Engineer: The target is a CULT domain-containing protein, with this sequence: MADVLDKTTRETLDPKLKDLIEPSDRPRKGYLYCATCEHVIGHVADRIEVMGAHEHAMTNPYGVTHRFACYAEAPGVDVHGGPNAADTWFPGFSWRLAYCEGCGRHMGWVFERATDSFCGLIVSQIRTE

The starting binder is a nanobody: QVQLQESGGGLVQAGGSLRLSCAASGITISGNSIAWYRQTPGKQRERIAIILSSGKIHYVDSVKGRFTISRDDAKNTMYLQMNSLIPEDTAVYYCNLLKEEYLGEREFWGRGTQVTVSS

A model of the two together, with the target as the first chain:
Amino acid sequence: MADVLDKTTRETLDPKLKDLIEPSDRPRKGYLYCATCEHVIGHVADRIEVMGAHEHAMTNPYGVTHRFACYAEAPGVDVHGGPNAADTWFPGFSWRLAYCEGCGRHMGWVFERATDSFCGLIVSQIRTE
Amino acid sequence: QVQLQESGGGLVQAGGSLRLSCAASGITISGNSIAWYRQTPGKQRERIAIILSSGKIHYVDSVKGRFTISRDDAKNTMYLQMNSLIPEDTAVYYCNLLKEEYLGEREFWGRGTQVTVSS
């Protein structure tokens, strides 16, 4: 039995049961931390593939290439403003910059559309164990 | 052209206070994130305070409760109030403006102002 539930199974769980299988009794294993302030950002159990990959390297219009990993959610980030479709890397999704709730460091993006969303977390800005 | 200019640095005794100012020209601070950094010789710049474009404020632990970041959008100026200063606060202080564009942030920097805290 994998410790990482597939997205479909995890997303259909009763919310009360979902709380029981999320981190209440887990050791620190599997958490994602802000590399700067060690605030808990998310968990490896939320990893997903988007456009066929967990990780992407994408270049923004400033010419900066970010390597990021995709997650269904990242509870430890904060977003602001309305979604922006300009220059999006994922067709059909708008983006908002995502920041660490603990220190305000740029952590990546929330990509969203009417039916769903996901998070891209910059690999160098997160630390596992 | 964008310019950020810090002022208000100097020599102060431990336990004292200083207020740093940073005037911006060529760009407005309203709607953008603003921050203060400091740097001691031989170390990387450390961000010590930020006001995000949302208005949310963060401080590093070493300055919480002692330093206050603020801004006056009408004067296009950001501030750092520094209280209960200790010798470890001695550094060059830089203001920083972050404009959110193009799946990222563009940064603008001041030239820095020296703060020296004597015991």
């Amino acid at each position: 039995m994998a410790d990482v539930l597939d997205k479909t199974t995890r997303e259909t769980l009763d919310p009360k049961l979902k709380d029981l299988i999320e981190p209440s009794d887990r050791p620190r294993k599997g958490y994602l931390y802000c590399a700067t302030c060690e605030h808990v950002i998310g968990h490896v159990a939320d990893r997903i593939e988007v456009m066929g990959a967990h990780e992407h390297a994408m270049t923004n219009p400033y010419g900066v290439t970010h390597r990021f990993a995709c997650y269904a959610e990242a509870p430890g980030v904060d977003v602001h403003g309305g979604p922006n479709a300009a220059d999006t890397w994922f067709p059909g999704f708008s983006w908002r910059l995502a920041y660490c709730e603990g220190c305000g460091r740029h952590m990546g993006w929330v990509f969203e559309r009417a039916t769903d969303s996901f998070c891209g977390l910059i690999v160098s800005q997160i630390r596992t164990e | 052209q964008v310019q950020l200019q810090e002022s208000g640095g100097g020599l102060v005794q431990a336990g004292g206070s200083l207020r740093l100012s940073c005037a911006a020209s060529g760009i407005t601070i309203s709607g953008n994130s603003i921050a203060w950094y400091r740097q001691t010789p031989g170390k990387q710049r450390e961000r010590i305070a930020i006001i995000l474009s949302s208005g949310k404020i963060h401080y590093v632990d070493s300055v919480k409760g002692r330093f206050t970041i603020s801004r006056d959008d009408a004067k296009n100026t950001m501030y750092l109030q520094m209280n209960s200063l200790i010798p470890e606060d001695t550094a060059v202080y830089y203001c920083n403006l972050l404009k959110e564009e193009y799946l990222g942030e563009r940064e603008f920097w001041g030239r820095g102002t020296q703060v020296t805290v004597s015991s």

How does it sit?

Analyst: Every pose and outcome here reflects a computational prediction rather than a measurement. Numbering is sequential along each chain, not an antibody scheme. In the binder's CDR3 loop, Glu101, Tyr102 and Arg106 gather around target Tyr62, Glu100 and Glu105 hydrogen-bond to target Tyr99, and Leu103 lies among target tryptophans. CDR2 meets target Asp78, His80, Tyr99, Cys103 and Gly104. Framework Arg47 hydrogen-bonds to the target's Cys103 backbone, near the like charge of target Arg105.

Engineer: The first candidate is E105R, replacing the binder glutamate that bonds to target Tyr99. Is complex formation favoured or disfavoured?

Analyst: Strongly disfavoured in the prediction, so the starting design remains the baseline. No reliable pose emerges. A long, positive side chain may be poorly suited to the surface near target Tyr99.

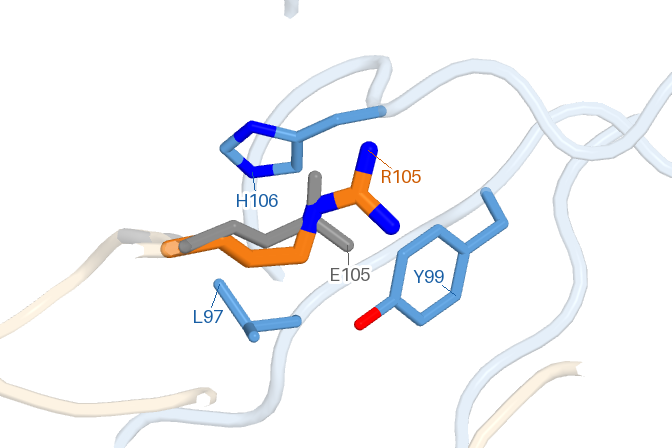
E105R is shown near target Leu97, Tyr99 and His106, with the old side chain gray, the new one orange and target residues blue. Dashes in these pictures mark polar contacts in a single prediction; a bond that most other predictions lack is treated as absent in the text.

Engineer: Binder Gly104 only grazes target Asn60 and Leu97. Does the G104Y candidate still hold on as well as before?

Analyst: No, it is predicted to hold on far less well, and is dropped. Its placement is uncertain, but a bulky ring may simply not fit where glycine sits.

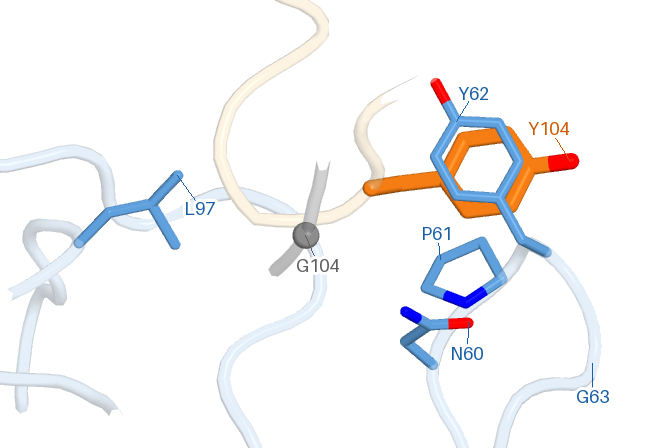
G104Y is laid onto the earlier design's pose beside target Asn60, Pro61, Tyr62 and Leu97.

Engineer: H58F/G104D changes that same glycine along with binder His58, which rests on target Cys103 and Gly104. Does it sacrifice binding strength?

Analyst: No, predicted strength improves greatly, and this becomes the baseline. Binder Phe58 covers more of the target loop, from Glu101 through Gly104, while binder Asp104 hydrogen-bonds to target Asn60 and His66. Broader packing and new polar partners could both help, though this pair cannot divide the credit.

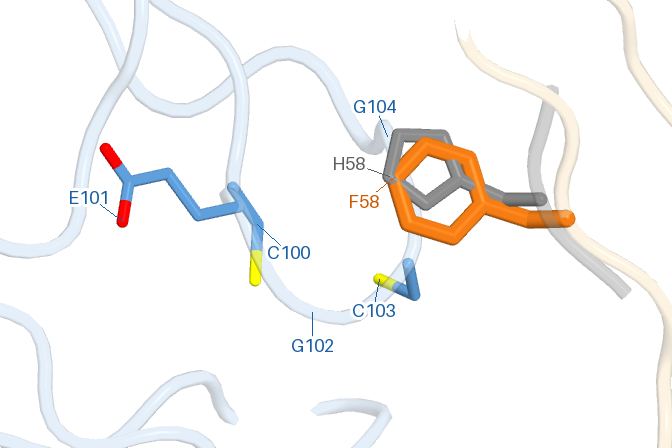
H58F is shown beside the target loop from Cys100 to Gly104.

Engineer: Binder Leu52 lies against target Tyr99. Would L52S bind less well than the baseline?

Analyst: Yes, far less well by prediction, so leucine stays. Ser52 loses that contact and only brushes target His80. Serine is probably too short and polar to cover the tyrosine ring.

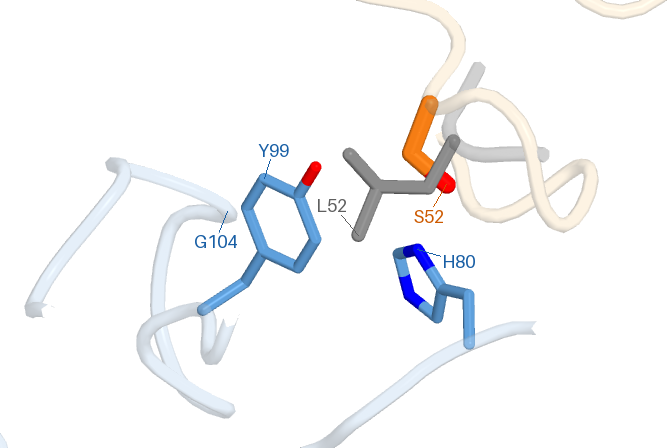
L52S is shown with target His80, Tyr99 and Gly104.

Engineer: Binder Leu103 nestles against target Asp87, Trp89 and Trp95, and its backbone hydrogen-bonds to target Trp109. Does L103T favour or disfavour the complex?

Analyst: It heavily disfavours the modelled complex and is not kept. Thr103 retains the backbone bond and touches target Trp89, Trp95 and Trp109, but leaves Asp87. Its shorter, partly polar side chain likely fills this aromatic pocket less well.

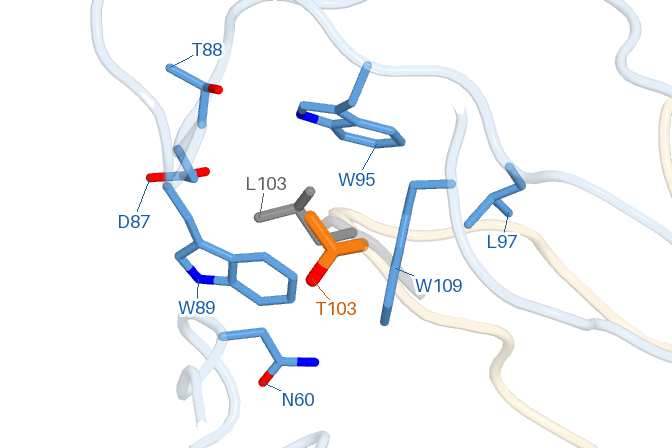
L103T is shown among target Asp87, Trp89, Trp95 and Trp109.

Engineer: L103M/E105P replaces that leucine and binder Glu105, which now leans on target Tyr99 and His106. Does this candidate hold on as well?

Analyst: No, it is expected to hold on less well, and the baseline stands. Binder Met103 keeps the backbone bond and reaches target Phe111, but loses Asp87. Binder Pro105 meets target Leu97 and His106, and binder Leu52 gains contact with target His80. Methionine's flexibility or proline's constraint on the loop could be responsible.

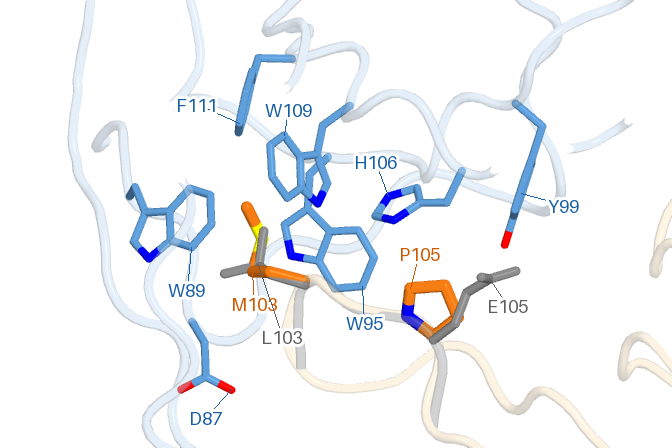
L103M/E105P is shown with target Trp89, Trp95, Tyr99, His106, Trp109 and Phe111.

Engineer: In this baseline, binder Lys56 scarcely reaches target Asp78, and binder Glu101 hydrogen-bonds to target Tyr62. Does K56Y/E101A sacrifice strength?

Analyst: Yes, a great deal of predicted strength, so neither change is kept. There is no dependable pose. Alanine cannot make glutamate's hydrogen bond, and tyrosine removes a positive charge near an acid, so either could matter.

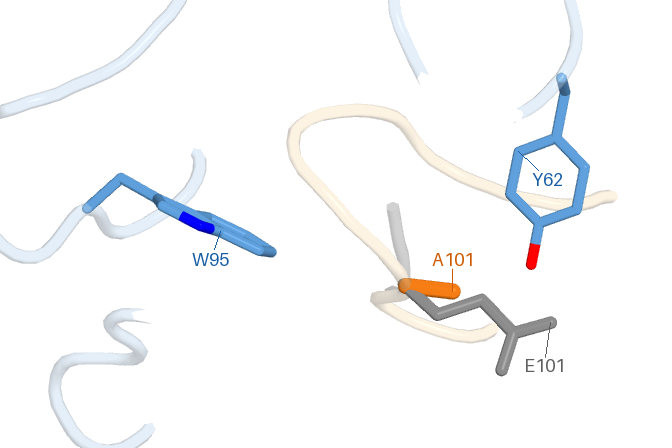
E101A is shown with target Tyr62 and Trp95.

Engineer: E101W/D104I changes that glutamate and binder Asp104, the partner of target Asn60 and His66. Would it bind less well than the baseline?

Analyst: Yes, computed binding is far weaker, and the pair is set aside. It cannot be placed with confidence. Trading hydrogen-bonding acids for bulky hydrophobic groups plausibly disrupts the fit, though each change's share is unknown.

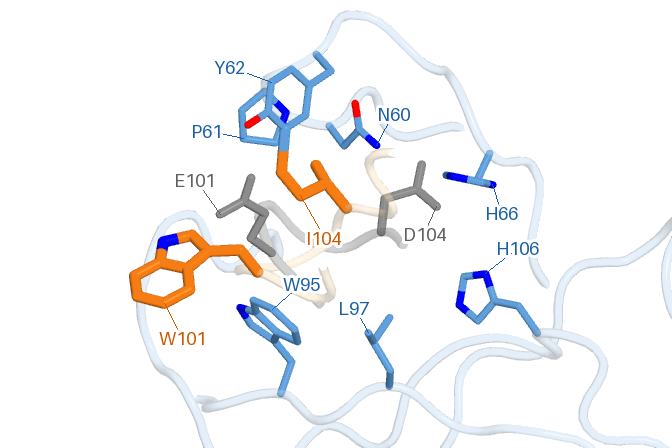
E101W/D104I is shown with target Asn60, Tyr62, His66 and Trp95.

Engineer: Binder Glu107 has no lasting contact with the target. Is complex formation favoured or disfavoured by E107H?

Analyst: Favoured, according to the prediction, and E107H joins the baseline. His107 makes no lasting contact either, so the contacts do not explain the gain.

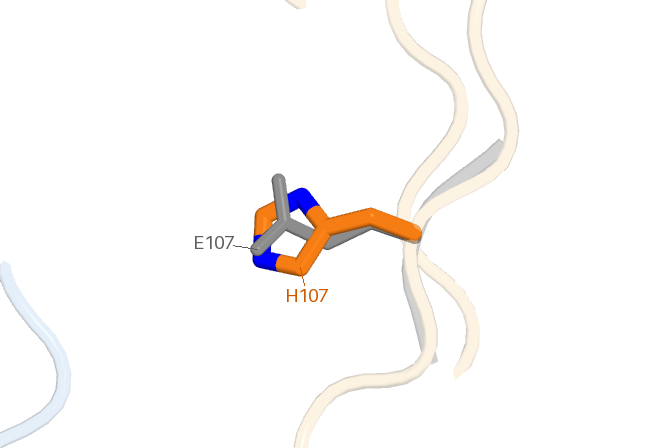
E107H is shown with no target residue near enough to draw.

Engineer: Binder Leu103 still sits against target Asp87, Trp89 and Trp95. Does L103S hold on as well as before?

Analyst: No, its modelled hold is much weaker, so leucine remains. Ser103 keeps the backbone bond to target Trp109 and adds hydrogen bonds to target Trp95 and the Asp87 backbone. Binder Asp104 gains packing against target His66, while binder Tyr102 loses its backbone bond to target Asn60. The new polar bonds apparently cannot replace leucine's hydrophobic bulk.

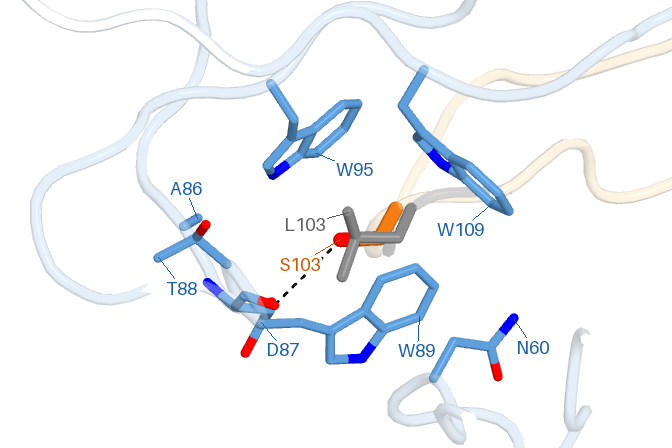
L103S is shown with target Asn60, Asp87, Trp89, Trp95 and Trp109.

Engineer: L103F puts a ring in place of the same leucine among the target's tryptophans. Does that sacrifice strength?

Analyst: Yes, predicted strength falls sharply, and the baseline is unchanged. Phe103 keeps leucine's contacts and also presses on target Asn60, Thr88, Trp109 and Phe111. Touching more need not mean fitting better, and the rigid ring may crowd the pocket.

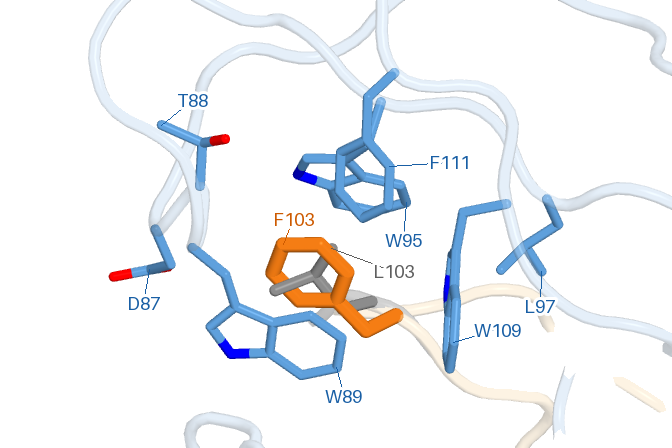
L103F is shown among target Thr88, Trp89, Trp95, Trp109 and Phe111.

Engineer: Binder Glu100 rests on target Leu97 and Tyr99, hydrogen-bonding to the latter. Binder Arg106 lies against and bonds to target Tyr62. Would E100H/R106G bind less well?

Analyst: Yes, less well in the prediction, so it is not adopted. Binder His100 preserves glutamate's contacts, but Gly106 hardly reaches target Tyr62. Binder Asp104 now touches that tyrosine, and binder Arg47 gains a bond to the target's Gly104 backbone. Losing Arg106 is a plausible cause, although it is not isolated.

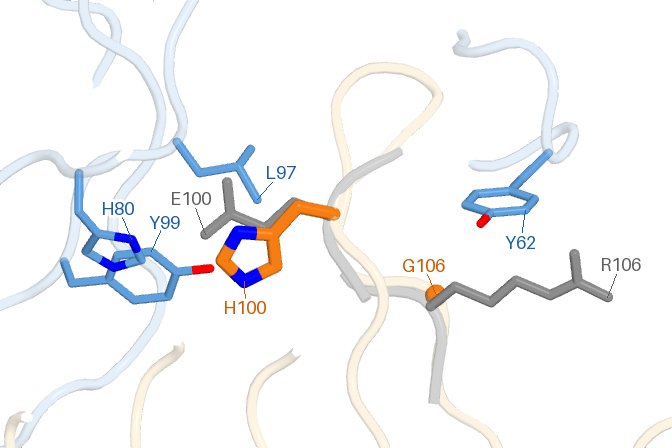
E100H/R106G is shown with target Tyr62, His80, Leu97 and Tyr99.

Engineer: Binder Ser54 sits against target His80. Does S54R favour or disfavour the complex?

Analyst: It strongly disfavours the computed complex, so serine stays. Arg54 still touches target His80 and adds a bond to the target's Val79 backbone. Binder Leu52 also meets that histidine, and binder Arg47 bonds to the target's Gly104 backbone. These gains do not explain the loss; accommodating a large charged group may be costly here.

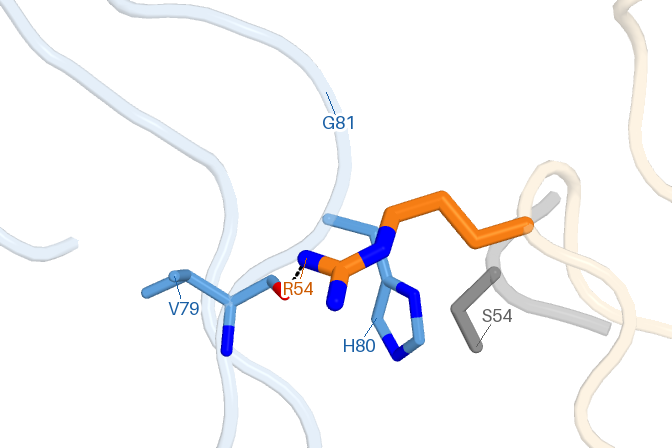
S54R is shown with target Val79, His80 and Gly81.

Engineer: Binder Lys56 now forms a salt bridge with target Asp78, and binder Glu105 rests on target His106. Does K56N/E105Y hold on as well?

Analyst: No, it is predicted to hold on less well and is left behind. Binder Asn56 only skims target Asp78, while Tyr105 lies against target Leu97 and His106. The lost salt bridge could account for this, but so could the tyrosine's bulk.

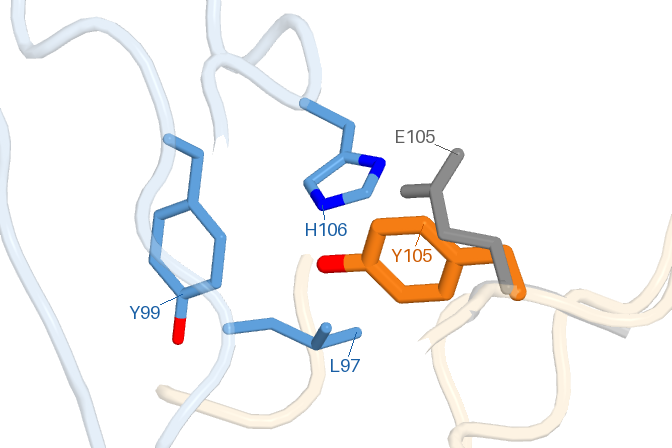
E105Y is shown with target Leu97, Tyr99 and His106.

Engineer: E105L changes only that glutamate beside target His106. Does it sacrifice strength?

Analyst: No, predicted strength improves, making this the baseline. Binder Leu105 settles against target Leu97 instead. A moderately sized hydrophobic side chain probably suits that neighbour better than charged glutamate or arginine. Proline and tyrosine reach it too, but their accompanying changes obscure their effects.

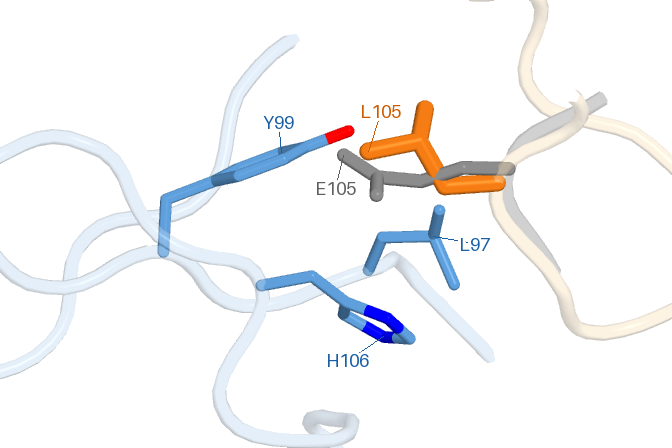
E105L is shown with target Leu97, Tyr99 and His106.

Engineer: Binder Asp104 hydrogen-bonds to target Asn60 and His66 and leans on the histidine. Would D104A bind less well than the baseline?

Analyst: Yes, it is expected to bind less well, so aspartate stays. Ala104 touches target Tyr62 but loses those bonds. This suggests that they contribute, and that Asp104 supplies some of the gain from H58F/G104D.

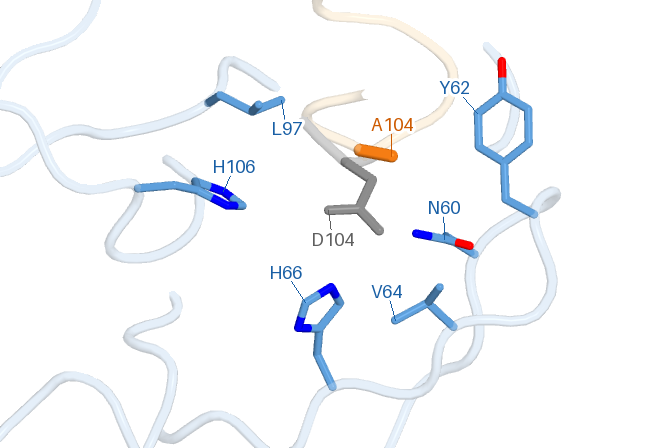
D104A is shown with target Asn60, Tyr62 and His66.

Engineer: Which design comes out best overall?

Analyst: The one carrying H58F/G104D/E105L/E107H, predicted to bind far better than the start, with a confidently modelled interface: QVQLQESGGGLVQAGGSLRLSCAASGITISGNSIAWYRQTPGKQRERIAIILSSGKIFYVDSVKGRFTISRDDAKNTMYLQMNSLIPEDTAVYYCNLLKEEYLDLRHFWGRGTQVTVSS

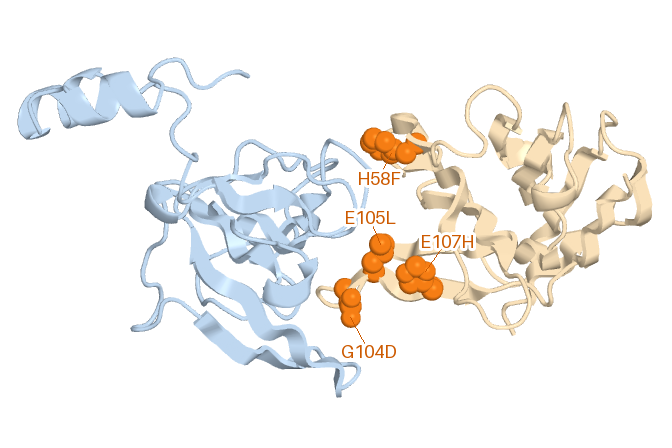
The whole final complex is shown with the target pale blue, the binder pale orange and side chains that differ from the start as orange spheres.

Engineer: What does this target want from a binder?

Analyst: The predictions favour a closely fitted CDR3. Binder position 103 wants leucine in the target's tryptophan pocket, 104 a small hydrogen-bonding acid for target Asn60 and His66, and 105 a leucine against target Leu97. Binder Glu101, Tyr102 and Arg106 surround target Tyr62, and binder Glu100 bonds to target Tyr99, though their individual worth is untested. Histidine is favoured at binder 107 without an evident contact.

In CDR2, the favoured design has Leu52 on target Tyr99 and a small Ser54 beside target His80. It also has Lys56 opposite target Asp78 and Phe58 over the target's Cys103 loop, both supported only by paired changes.

The predictions argue against small polar residues or phenylalanine at binder 103, bulk at 104, arginine at 54 or 105, and shrinking Leu52 to serine. Side chains that match the local size and polarity appear to matter more than simply adding contacts.